# A nanobody against the Paenibacillus UPF0102 protein FE782_22950

A tyrosine on a helix, beside a strand near the C-terminus, is the landmark of this site on FE782_22950, a UPF0102 protein from Paenibacillus. All structures and binding outcomes here are computer predictions, not measurements.

Target: MNGGRRKATGAAGEAAAAAYLRSVGYAVVASNWRCRYGEVDLVAEAKDGALVFVEVRTRSEGTLGRFGAPLESITPKKQATLRRCAQSYLQRLPSAPAAVRFDCIGVVLDADGRSVSINHVDNAF

Starting nanobody: QVQLVESGGGVVQTGDSLMLSCTVSGHTSDNPLMGWFRQTPRKQREFVAAISWDGEFTIYGNSVKGRFTVSRDNAKNMVYLRMNSLKPEDTAVYFCAVLRGGTTNVNNFNSYDYWGQGTQVTVSS

Backbone model:
């Protein structure tokens, strides 16, 4: 039985990132997409036709001394995993997208699970 | 060309409520996310709130959460900021702005391209 504050916090952060993406014109086409290599937090279509694989980083407000701390780099191992997952996703599509992109979205949540900060880095790697 | 005009500022007392309006005219990108910022003479513009075109995504700065509400009326091309329980610390020039595309931090004024002239709010103790 795996229920906990970390699972709920991560889900709230992913929901916030998805809502943000929709608000700026992305279509969110998958969430928590799994393959044999790992998991992709969000998959979205950009307005320009790019298929975007999104890593969501969620933090609680109480873990920061100051608002808006920079996103940490995605490790090379995580980058390789995400690229393999993207390849797997793309093989299942009927046609190739116009482009492929990997983004990172940082979300800071308050104690009630509401977003207090959104930081979106396109082409994170 | 996008034009933004803030109105509704004035001098009020601690504990009062005030509603600011932002009239949006000209051509904007589809489904723009709109933000409110405020500035005092010695500080950078502080993020106050943001709202998506459809009103379904909102985010608030920590200093105003629970006291301020952002909303919009698309039929009138207006965005509103309702400010309740005003404090002397809320004294500032208030600006509305439009989020640009690409790498963005919703809370950072550098992610916004079009700005109004601002409206002064002064809260007396």
């Amino acid at each position: 039985m795996n229920g906990g504050r970390r699972k709920a916090t991560g889900a709230a952060g992913e929901a916030a990132a998805a809502a943000y993406l929709r608000s700026v014109g992305y279509a969110v086409v998958a969430s928590n997409w799994r393959c044999r290599y790992g998991e992709v937090d969000l998959v979205a279509e950009a307005k320009d036709g790019a298929l975007v694989f999104v890593e969501v980083r969620t933090r609680s407000e109480g873990t920061l001394g100051r608002f808006g701390a920079p996103l940490e780099s995605i490790t090379p191992k995580k980058q390789a995993t995400l690229r393999r997952c993207a390849q797997s996703y793309l093989q299942r599509l009927p046609s190739a997208p116009a482009a492929v992109r990997f983004d990172c979205i940082g979300v800071v949540l308050d104690a009630d699970g509401r977003s207090v900060s959104i930081n979106h880095v396109d082409n994170a790697f | 060309q996008v034009q933004l005009v803030e109105s509704g500022g004035g001098v009020v007392q601690t504990g009062d409520s005030l509603m600011l309006s932002c009239t949006v005219s000209g051509h904007t990108s589809d489904n723009p996310l709109m933000g409110w910022f405020r500035q005092t003479p010695r500080k950078q513009r502080e993020f106050v709130a943001a709202i998506s075109w459809d009103g379904e995504f909102t985010i608030y700065g920590n200093s105003v959460k629970g006291r301020f509400t952002v909303s919009r009326d698309n039929a009138k091309n207006m965005v509103y900021l309702r400010m309740n329980s005003l404090k002397p610390e809320d004294t500032a020039v208030y600006f509305c702005a439009v989020l640009r595309g690409g790498t963005t931090n919703v809370n950072n004024f550098n992610s916004y391209d079009y700005w109004g002239q601002g409206t002064q709010v002064t809260v007396s103790s």

Numbering is sequential along each chain, not an antibody scheme. The nanobody's CDR3 runs along the target strand from V116 to D122 and touches that tyrosine, Y20, while CDR2 lies across both helix and strand. Each candidate mutates the current lead, initially the starting nanobody, and is compared with it.

## 1. N108D

Binder N108, in CDR3, has no lasting contact with the target. Aspartate here is expected to hurt binding, so it is dropped. D108 is no more engaged, and binder L33 loses target V24, but the contacts offer no clear cause.

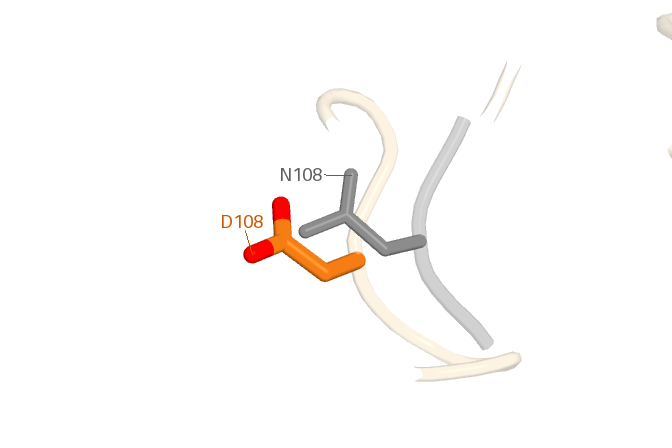
N108D, with no target residue near enough to draw; close-ups show old side chains in gray, new ones in orange and target residues in blue. Only one of the repeated predictions is pictured each time, with dashes for its possible hydrogen bonds; the description keeps to bonds found in a majority of the models.

## 2. N31P/T104F

In CDR1, N31 grazes target S23. In CDR3, T104 hydrogen-bonds to target Y20 and pairs backbones with target H120. The mutations are expected to hurt badly, leaving no reliable pose. A phenyl ring may crowd the strand pairing, though the two effects cannot be separated.

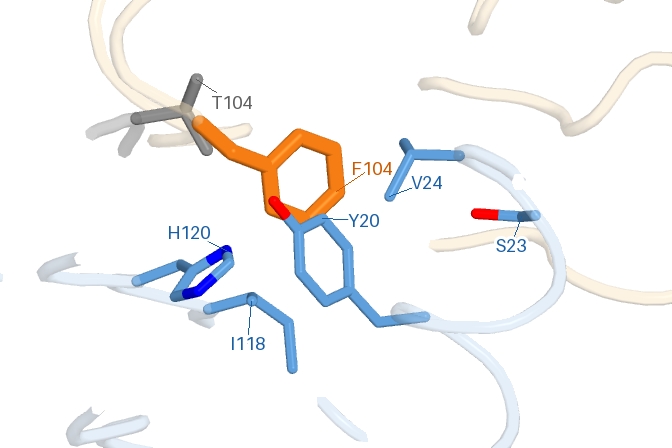
T104F, laid onto the earlier design's pose, with target Y20, S23, V24, I118 and H120.

## 3. N31L/G102L/T104N

Alongside N31 and T104, this candidate changes G102, which brushes target H120 and D122. The expected harm is large, and no convincing complex forms. Losing glycine's flexibility or threonine's branched shape could each disturb CDR3.

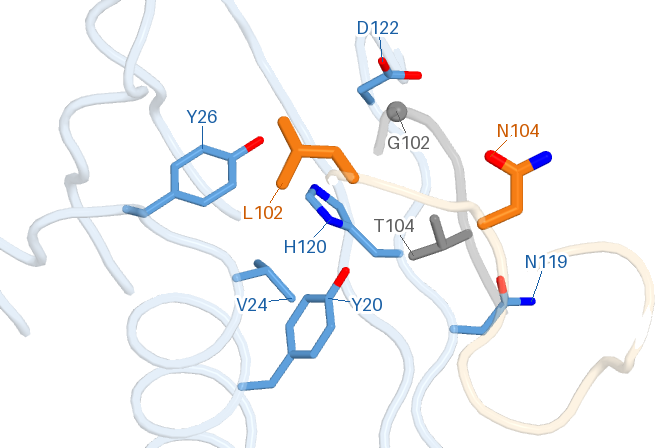
T104N and G102L with target Y20, V24, Y26, N119, H120 and D122.

## 4. I59R/T103I/V106I

Binder I59 lies against target S115, V116 and S117. T103 rests on target V121 and hydrogen-bonds to D122, while V106 touches target Y20 and I118 and pairs backbones with the latter. Changing all three is expected to hurt severely. With no dependable pose, the cause is open: the lost hydroxyl, the new charge and the added bulk are all plausible.

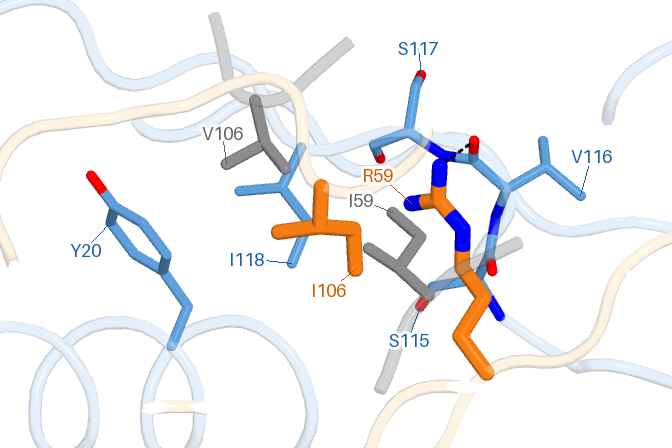
I59R and V106I with target Y20, S115, V116, S117 and I118.

## 5. G102P

Binder G102, only lightly touching target H120 and D122, now changes alone. Proline is expected to do great harm, and the nanobody has no clear placement. Its ring restricts the backbone, perhaps preventing the turn that brings CDR3 onto the strand.

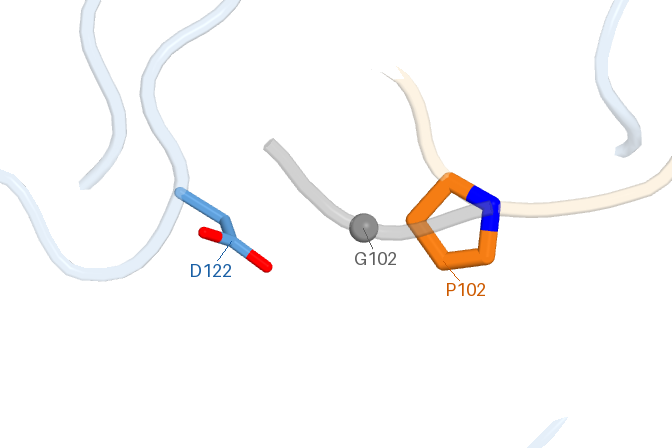
G102P with target D122.

## 6. T104Y

This mutation isolates binder T104, the partner of target Y20 and H120. Tyrosine is expected to hurt greatly, with no trustworthy pose. Keeping a hydroxyl is not enough; the ring probably does not fit while the backbones stay paired.

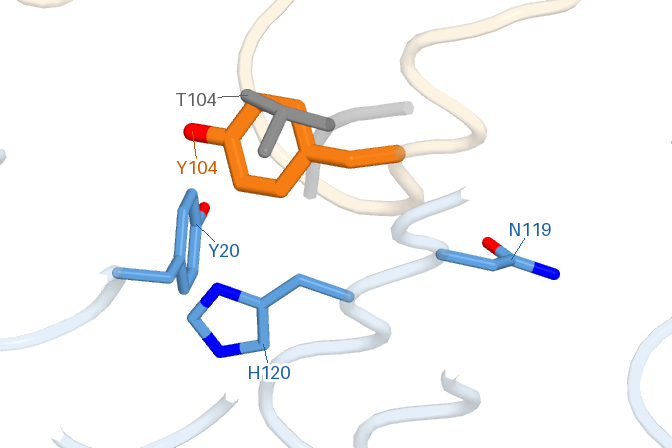
T104Y with target Y20, N119 and H120.

## 7. E56K/L99T

E56 in CDR2 has no consistent target contact, and L99 in CDR3 just reaches target Y20 and V24. Together the mutations are expected to help, and this candidate becomes the current lead.

Neither new residue holds the target. Binder N31 gains target G25, while binder L33 loses V24, F57 loses A19, and T104 loses its hydrogen bond to Y20. These shifts do not explain the gain, which might come from altered charge or loop shape.

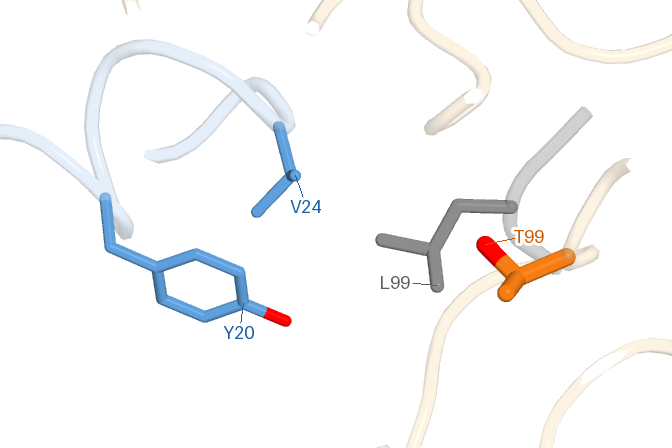
L99T with target Y20 and V24.

## 8. N107I

Binder N107 hydrogen-bonds to the backbone of target V116 and sits against S117. Isoleucine is expected to help and joins the current lead.

I107 gives up the hydrogen bond but contacts target F67 as well as S117. Binder I59 gains target I118, while V106 leaves Y20. Nonpolar contact with the F67 ring likely outweighs the lost bond.

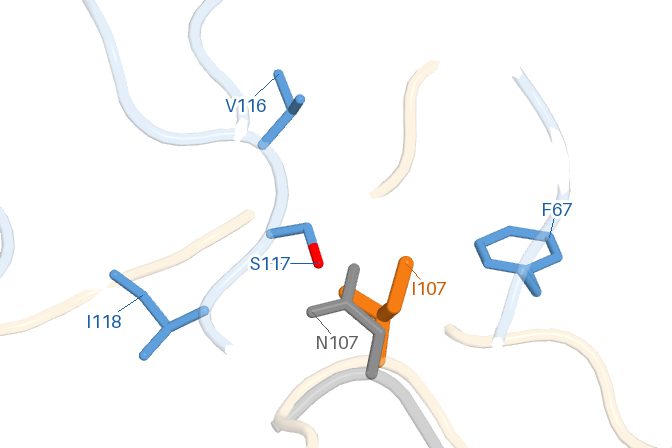
N107I with target F67, V116, S117 and I118.

## 9. N105D/I107S

Binder N105 leans on target N119, and I107 on target F67 and S117. This pair is expected to hurt, so the current lead stands. D105 keeps its contact, but S107 only skims S117. Serine is probably too short to reach F67, although the new negative charge may also cost something.

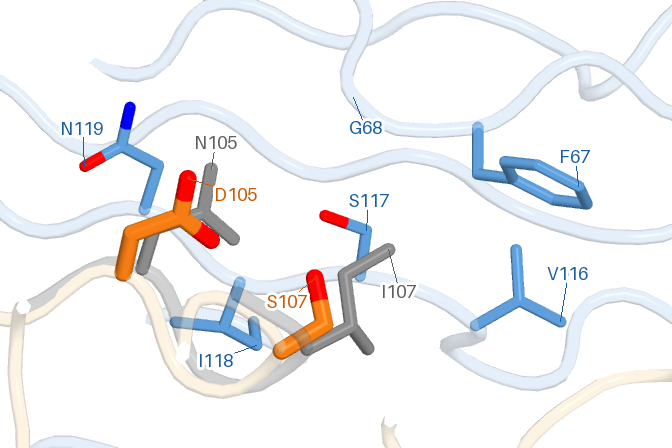
N105D and I107S with target F67, G68, V116, S117, I118 and N119.

## 10. I59Y/T103H/T104V

Binder I59 spans target S115 to I118, T103 holds target V121 and D122, and T104 pairs with target H120. Expected binding suffers heavily, and no credible pose remains. Valine preserves threonine's shape, but the two new rings prevent any conclusion about it alone.

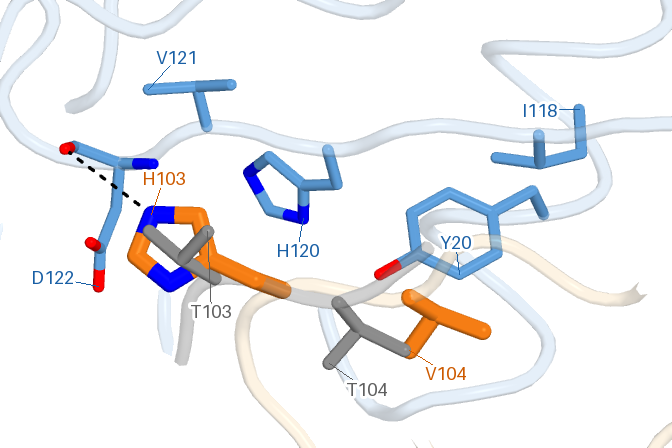
T103H and T104V with target Y20, I118, H120, V121 and D122.

## 11. T103K

Binder T103 touches target V121 and hydrogen-bonds to both the side chain and backbone of D122. Lysine is expected to hurt sharply, leaving the complex without a settled pose. Although opposite in charge to D122, it likely cannot reproduce the close-range bonds of a short hydroxyl side chain.

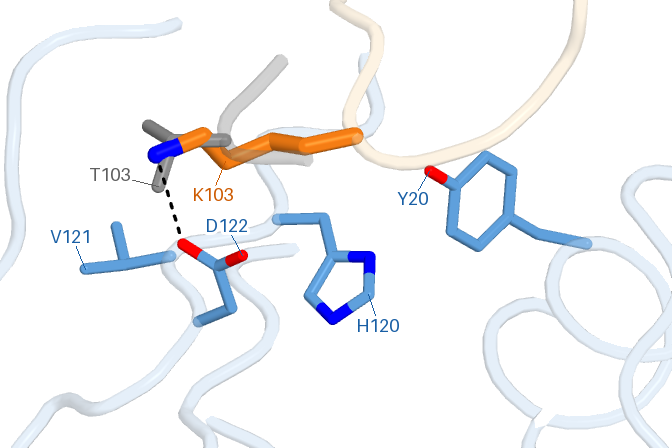
T103K with target Y20, H120, V121 and D122.

## 12. T103P

The same threonine, partner to target V121 and D122, becomes proline. This is expected to hurt and is not kept, though a pose survives.

P103 rests on target H120 and D122 without hydrogen bonds. Binder V106 regains target Y20, and I59 loses I118. A compact residue apparently fits, but does not replace threonine's polar bonds.

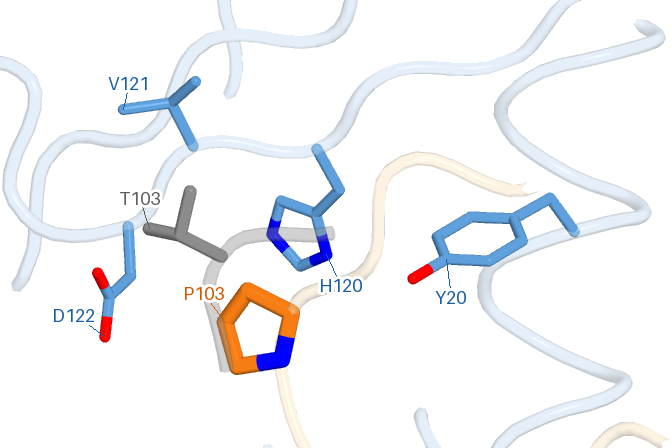
T103P with target Y20, H120, V121 and D122.

## 13. G102L/T104H/N105Q

These CDR3 positions face the target strand: G102 near H120 and D122, T104 paired with H120, and N105 against N119. Replacing them is expected to hurt a great deal, with no reliable placement. Every side chain grows, so crowding is a reasonable guess.

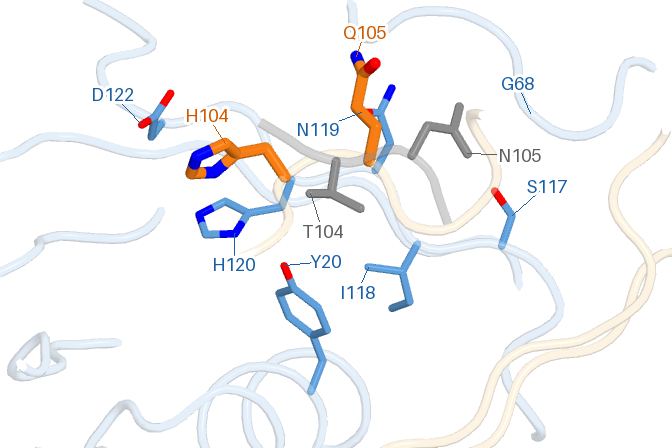
T104H and N105Q with target Y20, G68, S117, I118, N119, H120 and D122.

## 14. S52L/T104F/N105L

S52 in CDR2 touches target S23, while binder T104 and N105 meet target H120 and N119. Major harm is expected, and the pose becomes uncertain. Given the tyrosine result, F104 could account for this, so little is learned about either leucine.

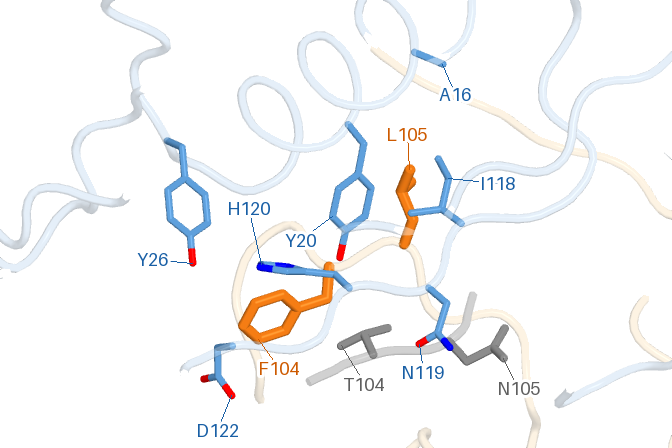
N105L and T104F, laid onto the earlier design's pose, with target A16, Y20, Y26, I118, N119, H120 and D122.

## 15. T104K

In the current lead, binder T104 contacts the target only through backbone pairing with H120. Lysine is expected to hurt drastically, leaving no convincing pose. Even a flexible chain fares poorly, suggesting that threonine's compact, strand-favoring form supports the pairing.

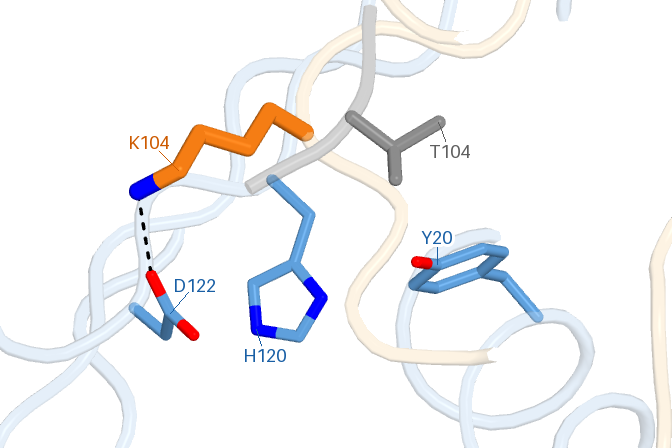
T104K with target Y20, H120 and D122.

## 16. N31P/V106T/I107N

Binder N31 now touches target V24 and G25, V106 contacts and pairs backbones with target I118, and I107 lies on target F67 and S117. The combination is expected to help and becomes the current lead.

T106 keeps valine's contacts with I118 and adds a hydrogen bond to its backbone, presumably through the hydroxyl. N107 trades F67 for its earlier bond to the V116 backbone. P31 has no stable contact, but binder P32 settles on target V24, while F57 loses S23.

Richer hydrogen bonding along the strand may explain the gain, but no mutation is isolated, and asparagine alone fared worse than isoleucine earlier. The tolerance of P31 also points to T104F as the likelier problem in candidate 2.

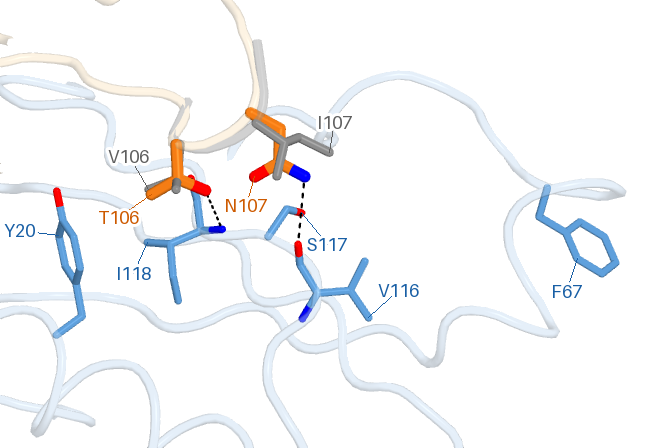
V106T and I107N with target Y20, F67, V116, S117 and I118.

## What this target wants from a binder

The best design is candidate 16, predicted to bind far better than the start and with a confident interface. It carries N31P, E56K, L99T and V106T, with position 107 back to asparagine.

Final nanobody: QVQLVESGGGVVQTGDSLMLSCTVSGHTSDPPLMGWFRQTPRKQREFVAAISWDGKFTIYGNSVKGRFTVSRDNAKNMVYLRMNSLKPEDTAVYFCAVTRGGTTNTNNFNSYDYWGQGTQVTVSS

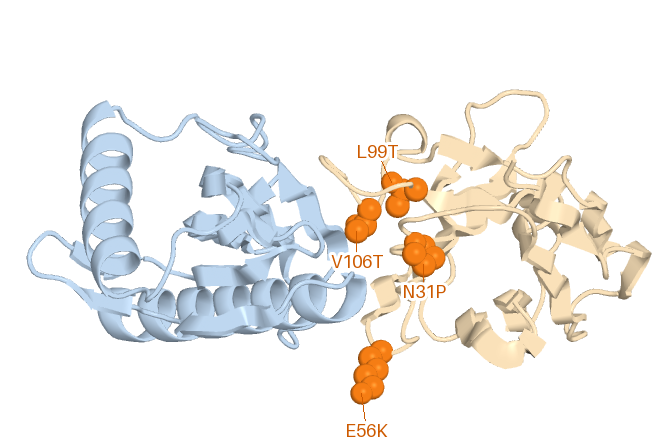
The final complex, with the target pale blue, the binder pale orange and side chains that differ from the start as orange spheres.

The predictions favor a CDR3 of compact residues paired along the target strand. Threonine suits binder position 103, bonding to target D122, and 104, pairing with target H120. At 106, the best design uses threonine against target I118. Binder N105 meets target N119, and 107 takes either isoleucine against target F67 or, alongside T106 and P31, asparagine bonded to the V116 backbone.

Around this core, binder F57 covers target Y20 and I118, I59 covers S115 to S117, P32 meets V24, and S52 and D54 meet S23. At the rim, binder D30 and K65 form salt bridges with target K47 and D110, and binder N62 hydrogen-bonds to target E61. None of these binder positions is tested alone.

The predictions argue against proline at 102, lysine or proline at 103, long or aromatic side chains at 104 and, more mildly than most of these, aspartate at 108. Every candidate that replaces T103 or T104 is expected to bind less well, so both are best retained.